Mutations in a minibinder designed against UPF0102 protein COU78_06110

The target was UPF0102 protein COU78_06110 from unclassified Candidatus Peregrinibacteria, possibly a single domain of it.

Target sequence: MRNSSHHLMTGRAGEETAAVYLRSLGYSIYAQNVRVQRDEIDIIAYDPHERVLVFAEVKTRSVQDADFSPELNITSAKKKKLQRSSRYWIAEHAFEGGYRIDVITVVGDDVADHFHAIDIDPVL

Starting binder sequence: MNERAREFLEFLKAIASGDDSVFELVTDPTIARFLRELTRSERKSIGRKALRDFLKAIREADSEEALEDAVDEARAILAELLVRARRRRQ

A model of the two together, with the target as the first chain:
């Protein structure tokens, strides 16, 4: 195995790390890399403790970028896309419970932060 | 005008009119399922709201990507409105 781990960290490796992390919390993973219209949802999971769907965005950062952004670096445009895709998925599957949108940051092979129920303003 | 936006606009007009031809126009199976479960009056009410909001959004869109975003957003909101209306009848 050469140094391809850096490339794996920036994509699917980070999502797999996040999925393993969510399973360790007791969540069920329903789907990964789900296309909804023109958008993509990284992970759809179920939190059995709060009884809600979790739409998780995974952000992979290199070790040298990890010191930079304690605040959630999700643009207004990305928040809007996350909200519309989650709403559509919920409607499509007729889910009647609550939901939340989380952000999981991955540095190296570890989850660095888990931002729970990020603040999403009403759309229009 | 963007082709997606034009097609969606015509679809919303059909919903808002209450014309049963909407069932020949719908291509989204999720929306089709929900429309069939509502009364004509419910479809017209939702359609008029969705149409008004969508017309505003496309008028304010300043790029091709903004038009595409407006369509995606409006479709998601429409699906949500239809599901809510269906649930109130249960």
């Amino acid at each position: 195995m050469r140094n391809s781990s850096h490339h794996l960290m920036t994509g699917r490796a980070g999502e797999e790390t996040a999925a393993v992390y969510l399973r360790s919390l007791g969540y069920s993973i329903y789907a990964q890399n789900v296309r909804v219209q023109r958008d993509e949802i990284d992970i759809i999971a179920y939190d059995p403790h709060e009884r809600v769907l979790v739409f998780a965005e995974v952000k992979t950062r290199s070790v040298q970028d990890a010191d930079f952004s304690p605040e959630l670096n999700i643009t207004s445009a990305k928040k809007k896309k996350l909200q519309r895709s989650s709403r559509y998925w919920i409607a499509e599957h007729a889910f009647e419970g609550g939901y939340r949108i989380d952000v999981i940051t991955v540095v190296g092979d570890d989850v660095a932060d888990h931002f729970h129920a990020i603040d999403i303003d009403p759309v229009l | 005008m963007n082709e997606r936006a034009r097609e969606f606009l015509e679809f919303l007009k059909a919903i808002a009119s209450g014309d049963d031809s909407v069932f020949e126009l719908v291509t989204d199976p999720t929306i089709a399922r929900f429309l069939r479960e509502l009364t004509r009056s419910e479809r017209k009410s939702i359609g008029r709201k969705a149409l008004r909001d969508f017309l505003k959004a496309i008028r304010e869109a300043d790029s091709e990507e903004a038009l595409e975003d407006a369509v995606d957003e409006a479709r998601a909101i429409l699906a949500e409105l239809l599901v809510r209306a269906r649930r109130r009848r249960q």

All structures, and all gains, losses and neutral effects described here, were computed rather than measured.

The binder mutation E73Q left predicted binding essentially unchanged. Glu73, in the binder's C-terminal helix, had rested against target Arg84, whereas the similarly sized but neutral Gln73 touched target Val123. The negative charge at this position therefore seemed dispensable. The starting design remained the parent sequence.

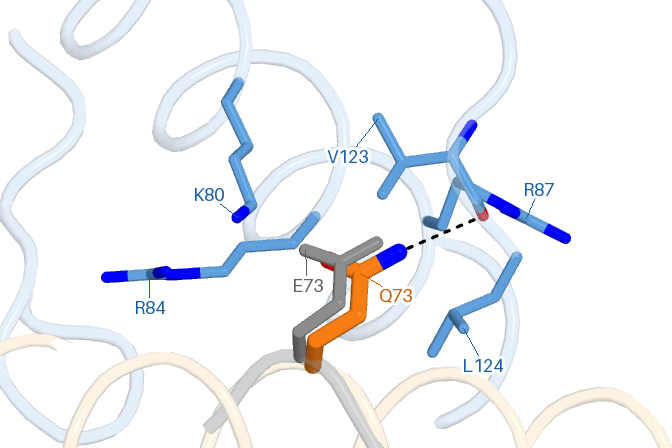
E73Q near target Arg84, Arg87 and Val123, with the old side chain in gray, the new one in orange and target residues in blue. Here and below, any dashes link polar atoms that lie close in one sampled model; the text follows the consensus of the predictions, so the two can differ.

Combining D72Y, E73L, E80D and R86Y greatly reduced predicted binding. In the same helix, Asp72 had formed salt bridges with target Arg38 and Arg84, and Glu80 with target Arg87, while binder Arg86 only grazed target Ala94. The mutant could not be placed reliably on the target. Removing two acids and shortening another probably suited this basic surface poorly, although no single mutation could be blamed.

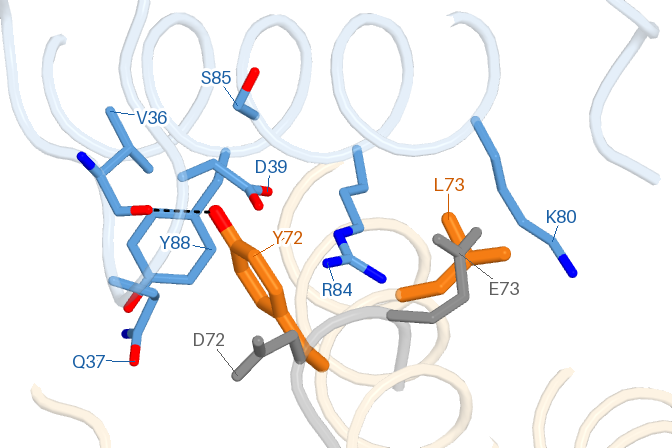
D72Y and E73L with target Gln37, Asp39, Arg84 and Tyr88.

With E65K and I77L, the modelled interaction became much weaker and its geometry uncertain. Glu65, near the start of the C-terminal helix, had been paired with Arg38 in a target loop, and lysine would put a positive charge there instead. This seemed the likelier cause, since Ile77 had made only marginal contact with target Arg87. The parent sequence was retained.

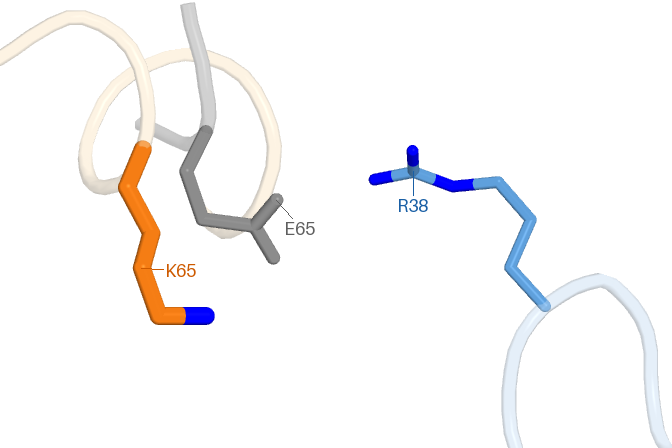
E65K beside target Arg38.

The mutant carrying R4E, T30Y, E73V and V83M was far inferior by the score and had no well-defined binding mode. Replacing Arg4, in the binder's first helix, removed a like charge near target Arg38, which in principle should have helped. However, Thr30 and Val83, which had lain against target Glu92 and Ala91, both became larger, and Glu73 beside target Arg84 became nonpolar. Crowding was one possible explanation, but the effects could not be separated.

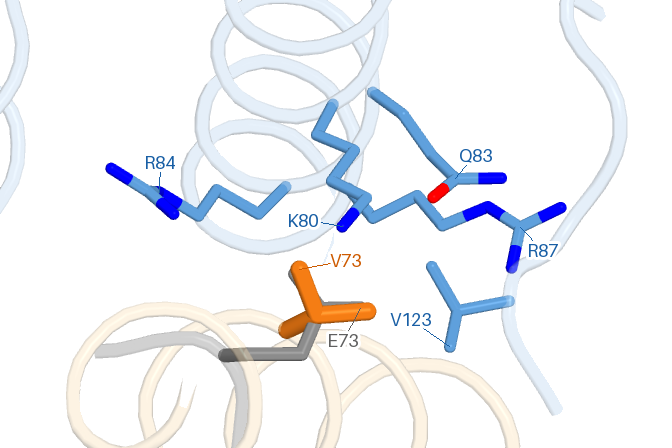
E73V with target Lys80, Arg84, Arg87 and Val123.

D72E alone was predicted to impair binding severely. Asp72 had sat among target Gln37, Arg38 and Arg84, bridging the two arginines and making a backbone hydrogen bond with Gln37. Glutamate keeps the charge and adds just one methylene group, yet no dependable complex was obtained. The site thus appeared to require a carboxylate held at the short reach of aspartate.

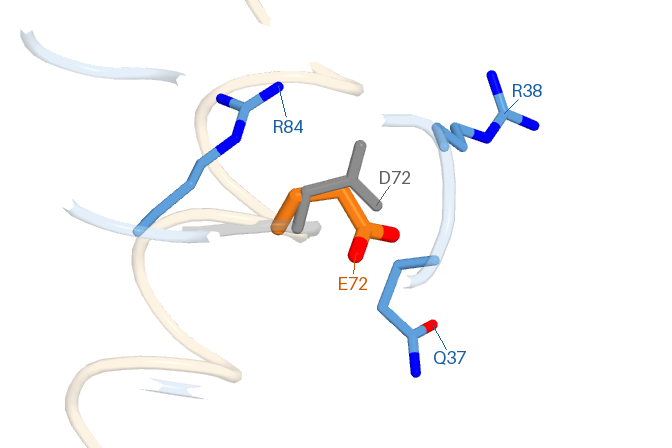
D72E among target Gln37, Arg38 and Arg84.

Predicted binding fell sharply with R33K and A76R, leaving the binder's position unresolved. Arg33, in the binder's third helix, had donated a hydrogen bond to the backbone of target Glu92. Ala76, in the C-terminal helix, had been tucked against target Arg84 and Tyr88, where a long, positive side chain would plausibly bring both crowding and repulsion.

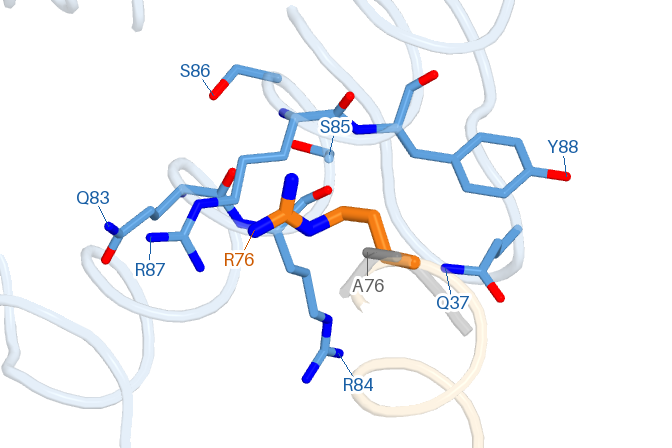
A76R laid onto the pose of the parent sequence, with target Arg84, Arg87 and Tyr88.

The pair D72Y and E73L also made the modelled interaction much weaker, with no trustworthy placement. These mutations were therefore sufficient for a large loss without E80D or R86Y. Tyrosine cannot reproduce the salt bridges from Asp72 to target Arg38 and Arg84, and the earlier single mutants pointed to position 72 as the more sensitive, although Leu73 was not examined alone.

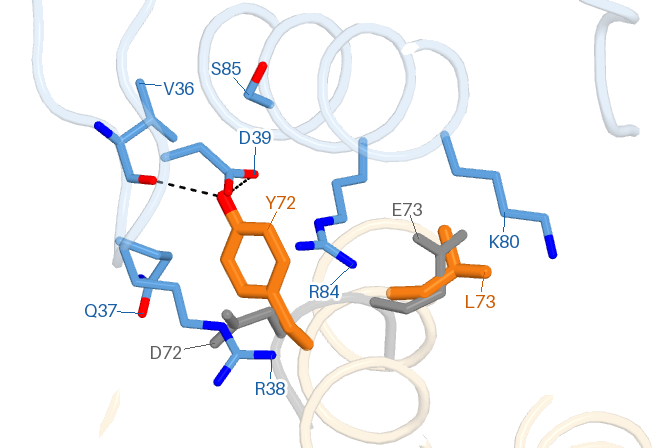
D72Y and E73L with target Gln37, Arg38, Asp39 and Arg84.

E65L together with E68L was predicted to impair binding. Both glutamates, about a helical turn apart, had formed salt bridges with target Arg38, and Glu68 had also made a backbone hydrogen bond with it. Leucines cannot supply this charge pairing, which may explain the decline, but the model was too uncertain to show new contacts.

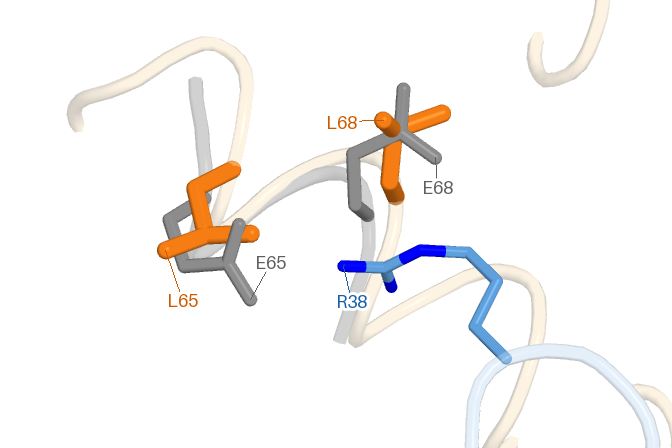
E68L and E65L beside target Arg38.

A mutant with T30R, R75K, E80M and R86A had greatly reduced predicted binding and no reliable orientation. Binder Arg75 had hydrogen bonded to target Gln37 and lain against target Tyr88. Met80 could not keep the salt bridge to target Arg87, and the small Thr30 beside target Glu92 gave way to a much longer residue, while Arg86 had had little contact to lose. Individual contributions remained unknown, and the parent sequence stood.

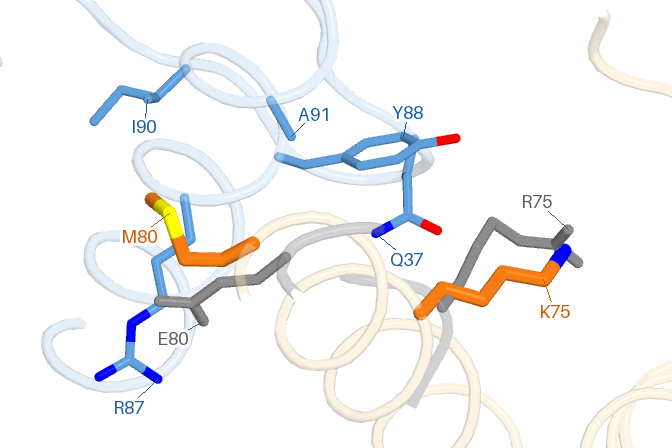
E80M and R75K with target Gln37, Arg87, Tyr88 and Ala91.

When R33K was made alone, predicted binding was about the same. The hydrogen bond to the backbone of target Glu92 disappeared, and Lys33 found no persistent partner. That bond evidently mattered little, which implicated A76R in the large loss seen when the two were combined. The mutation was not carried forward.

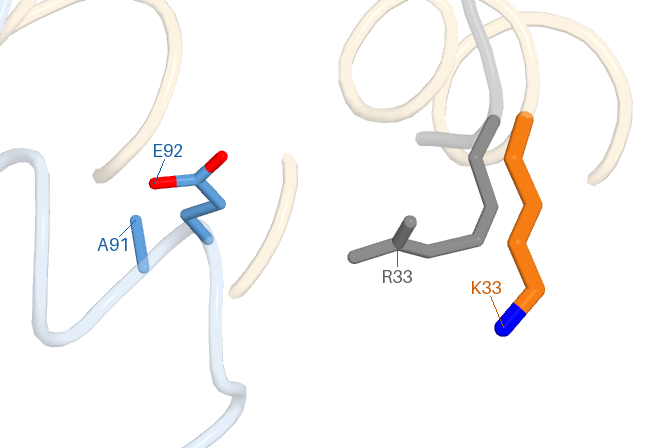
R33K near target Ala91 and Glu92.

The single mutant E65L was inferior by the score, and its placement was doubtful. Leucine could not form the salt bridge that Glu65 had made with target Arg38. This mutation was enough for a decline of the kind seen alongside E68L, suggesting that the acid at position 65 mattered in its own right.

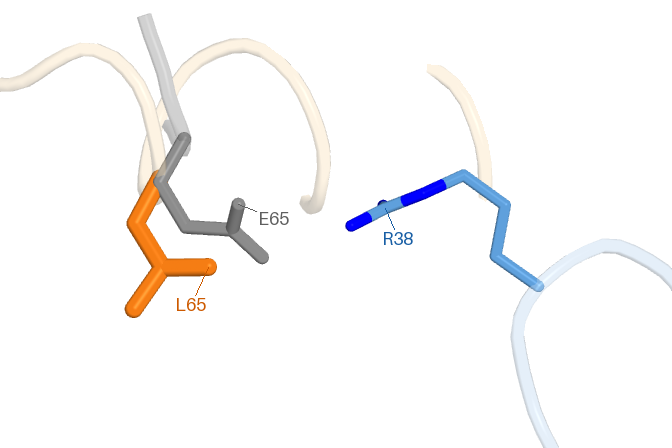
E65L next to target Arg38.

Introducing D28L and D69S weakened the modelled interaction substantially, and no convincing complex emerged. Asp28, in a binder loop, had hydrogen bonded to target Tyr88. Asp69, one turn before Asp72, had engaged both Arg38 and Arg84 of the target. A leucine side chain cannot hydrogen bond and serine is uncharged, so either mutation could have been responsible.

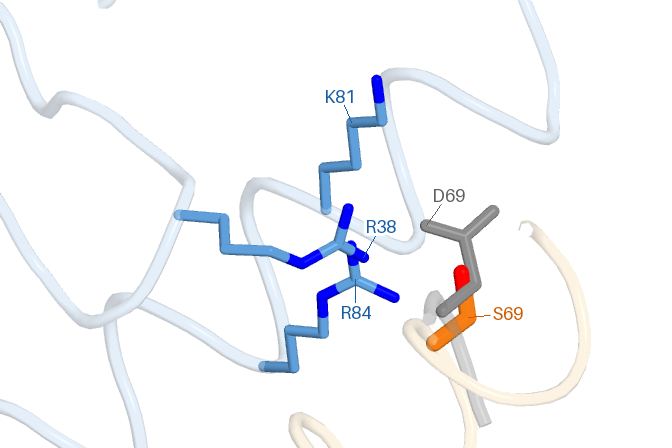
D69S with target Arg38, Lys81 and Arg84.

Predicted binding was reduced by R33Q with E80D, and the arrangement of the chains was again uncertain. Because the hydrogen bond from binder Arg33 to target Glu92 had seemed expendable, suspicion fell mainly on position 80. Aspartate may have been too short to lie along target Arg87 and pair with it as Glu80 had, although an effect of Gln33 was not excluded.

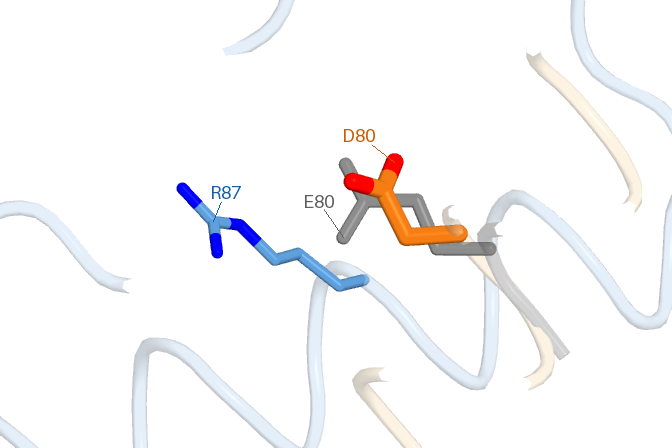
E80D beside target Arg87.

F34Y was predicted to improve binding. Phe34, in the binder's third helix, had leaned against Ala91 in a target helix, and Tyr34 formed a hydrogen bond to that residue's backbone. The added hydroxyl presumably supplied a polar contact while preserving the ring. Elsewhere, binder Asp28 settled against target Tyr88, while close contacts of binder Asp72 with target Gln37 and binder Ala76 with target Tyr88 were lost. This mutant became the parent sequence.

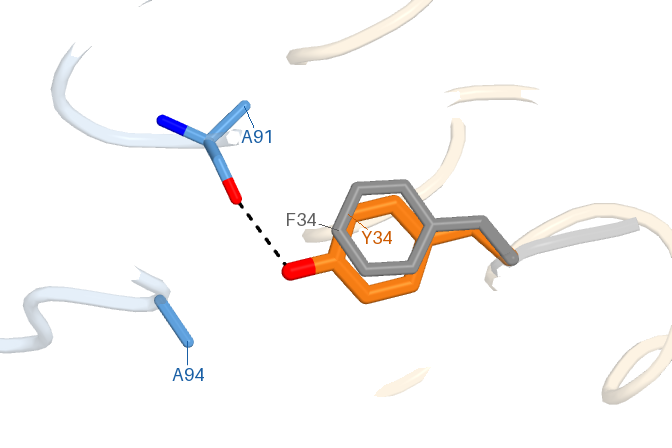
F34Y with target Ala91 and Ala94.

Against this new parent sequence, T30S, K49F, D53I and D72H together were far inferior by the score, with no credible binding mode. In the binder's fourth helix, Lys49 had only brushed target Leu124 and Asp53 had no lasting contact, while Thr30 had adjoined target Glu92. Histidine could not replace the salt bridges from Asp72 to target Arg38 and Arg84, making it the likeliest cause, though it was not isolated.

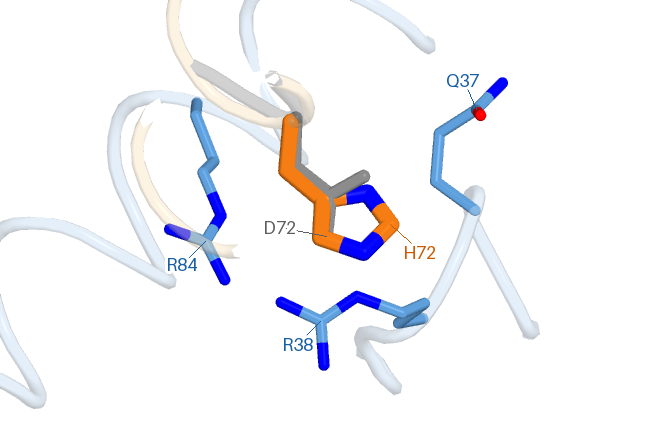
D72H laid onto the pose of the parent sequence, with target Gln37, Arg38 and Arg84.

The modelled interaction was much weaker with Y34K and E65P, and new contacts could not be assigned. The mutant lacked both the tyrosine that bonded to the backbone of target Ala91 and the acid that paired with target Arg38. Proline might also have altered the start of the C-terminal helix. Neither mutation was kept.

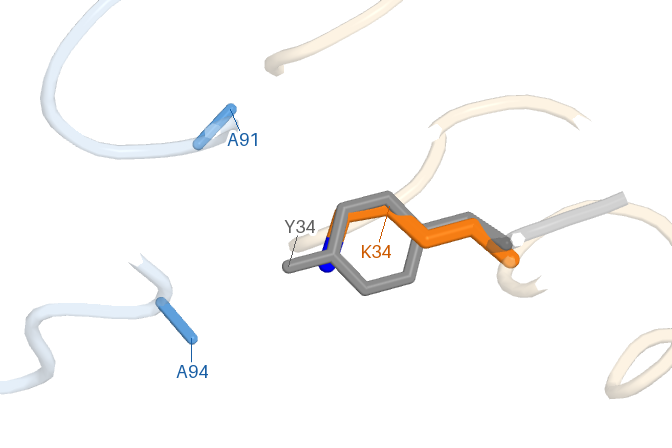
Y34K near target Ala91 and Ala94.

R75K with A76V improved predicted binding. Ala76 had touched only target Arg84 in the parent sequence, whereas Val76 contacted target Arg84, Arg87 and Tyr88. Lys75 stayed against target Gln37 but lost the arginine's hydrogen bond and its contact with Tyr88. Binder Tyr34 gained a hydrogen bond to the backbone of target Glu92 as binder Arg33 lost its own, and binder Glu68 lost its backbone bond with target Arg38. A compact hydrophobic side chain filling space at position 76 was a plausible source of the gain, although neither mutation was tested alone. Both entered the parent sequence.

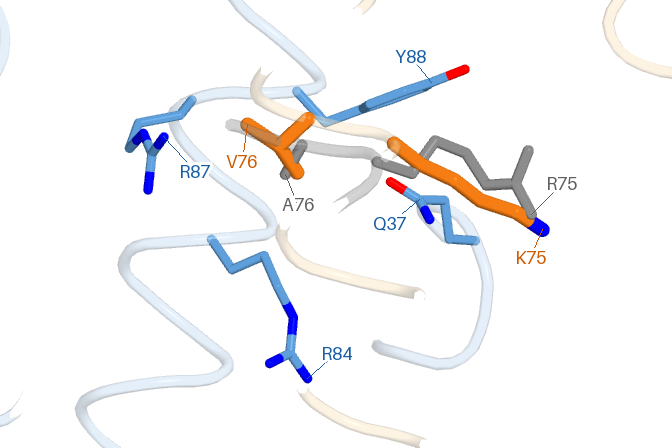
A76V and R75K with target Gln37, Arg84, Arg87 and Tyr88.

With T39V, A66D, E68L and A79L added, the modelled interaction became stronger. Ala79 had touched target Tyr88, and Leu79 extended along that helix to Ala91 and Glu92 as well. Glu68 by then barely reached target Arg38, whereas Leu68 lay against it. Binder Glu65 gained salt bridges with target Arg38 and Lys81, and binder Asp69 with Arg38, while the bond from binder Tyr34 to target Glu92 was lost. Neither the loop position 39 nor position 66 steadily contacted the target, before or after. Broader nonpolar contact with neighboring acids preserved may explain the gain, but credit could not be divided. All four mutations were kept.

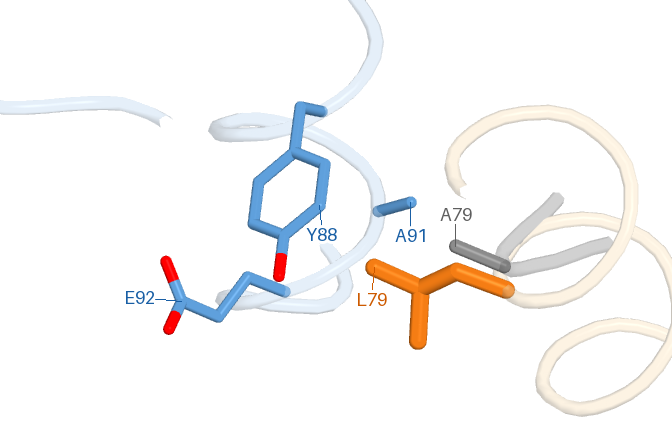
A79L with target Tyr88, Ala91 and Glu92.

This mutant was the best design overall, differing from the start by F34Y, T39V, A66D, E68L, R75K, A76V and A79L. Its predicted binding was greatly improved over the starting design, and its interface was modelled with confidence.

Final binder sequence: MNERAREFLEFLKAIASGDDSVFELVTDPTIARYLRELVRSERKSIGRKALRDFLKAIREADSEEDLLDAVDEAKVILLELLVRARRRRQ

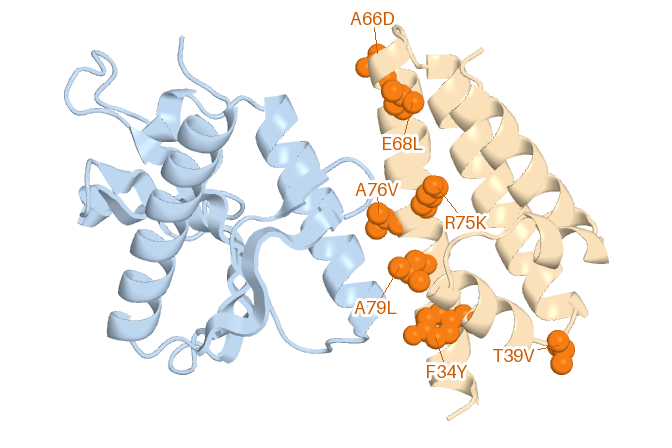
The final complex, with the target in pale blue, the binder in pale orange and side chains that differ from the start as orange spheres.

Overall, the predictions favored a binder whose C-terminal helix presented acids to the target's basic residues. Asp72 and Asp69 paired with target Arg38 and Arg84, Glu65 with target Arg38 and Lys81, and Glu80 with target Arg87. The evidence was most direct for Asp72, where even glutamate was poorly tolerated, and for Glu65. Support for Asp69, Glu80 and the Asp28 hydrogen bond to target Tyr88 came only from combined mutants. Position 73 accepted glutamine, and position 68 accommodated leucine in a design that retained Glu65.

Farther along the helix, the predictions favored moderately sized aliphatic residues, with Val76, Leu79 and Val83 covering the target helix from Arg84 to Glu92, and Lys75 alongside at target Gln37. Tyrosine was preferred to phenylalanine at binder position 34, although it was not among the contacts of the final model. The changes to avoid, by these predictions, were replacing Asp72, removing or reversing the charge of Glu65, and probably shortening Glu80 or placing a long, basic side chain at position 76.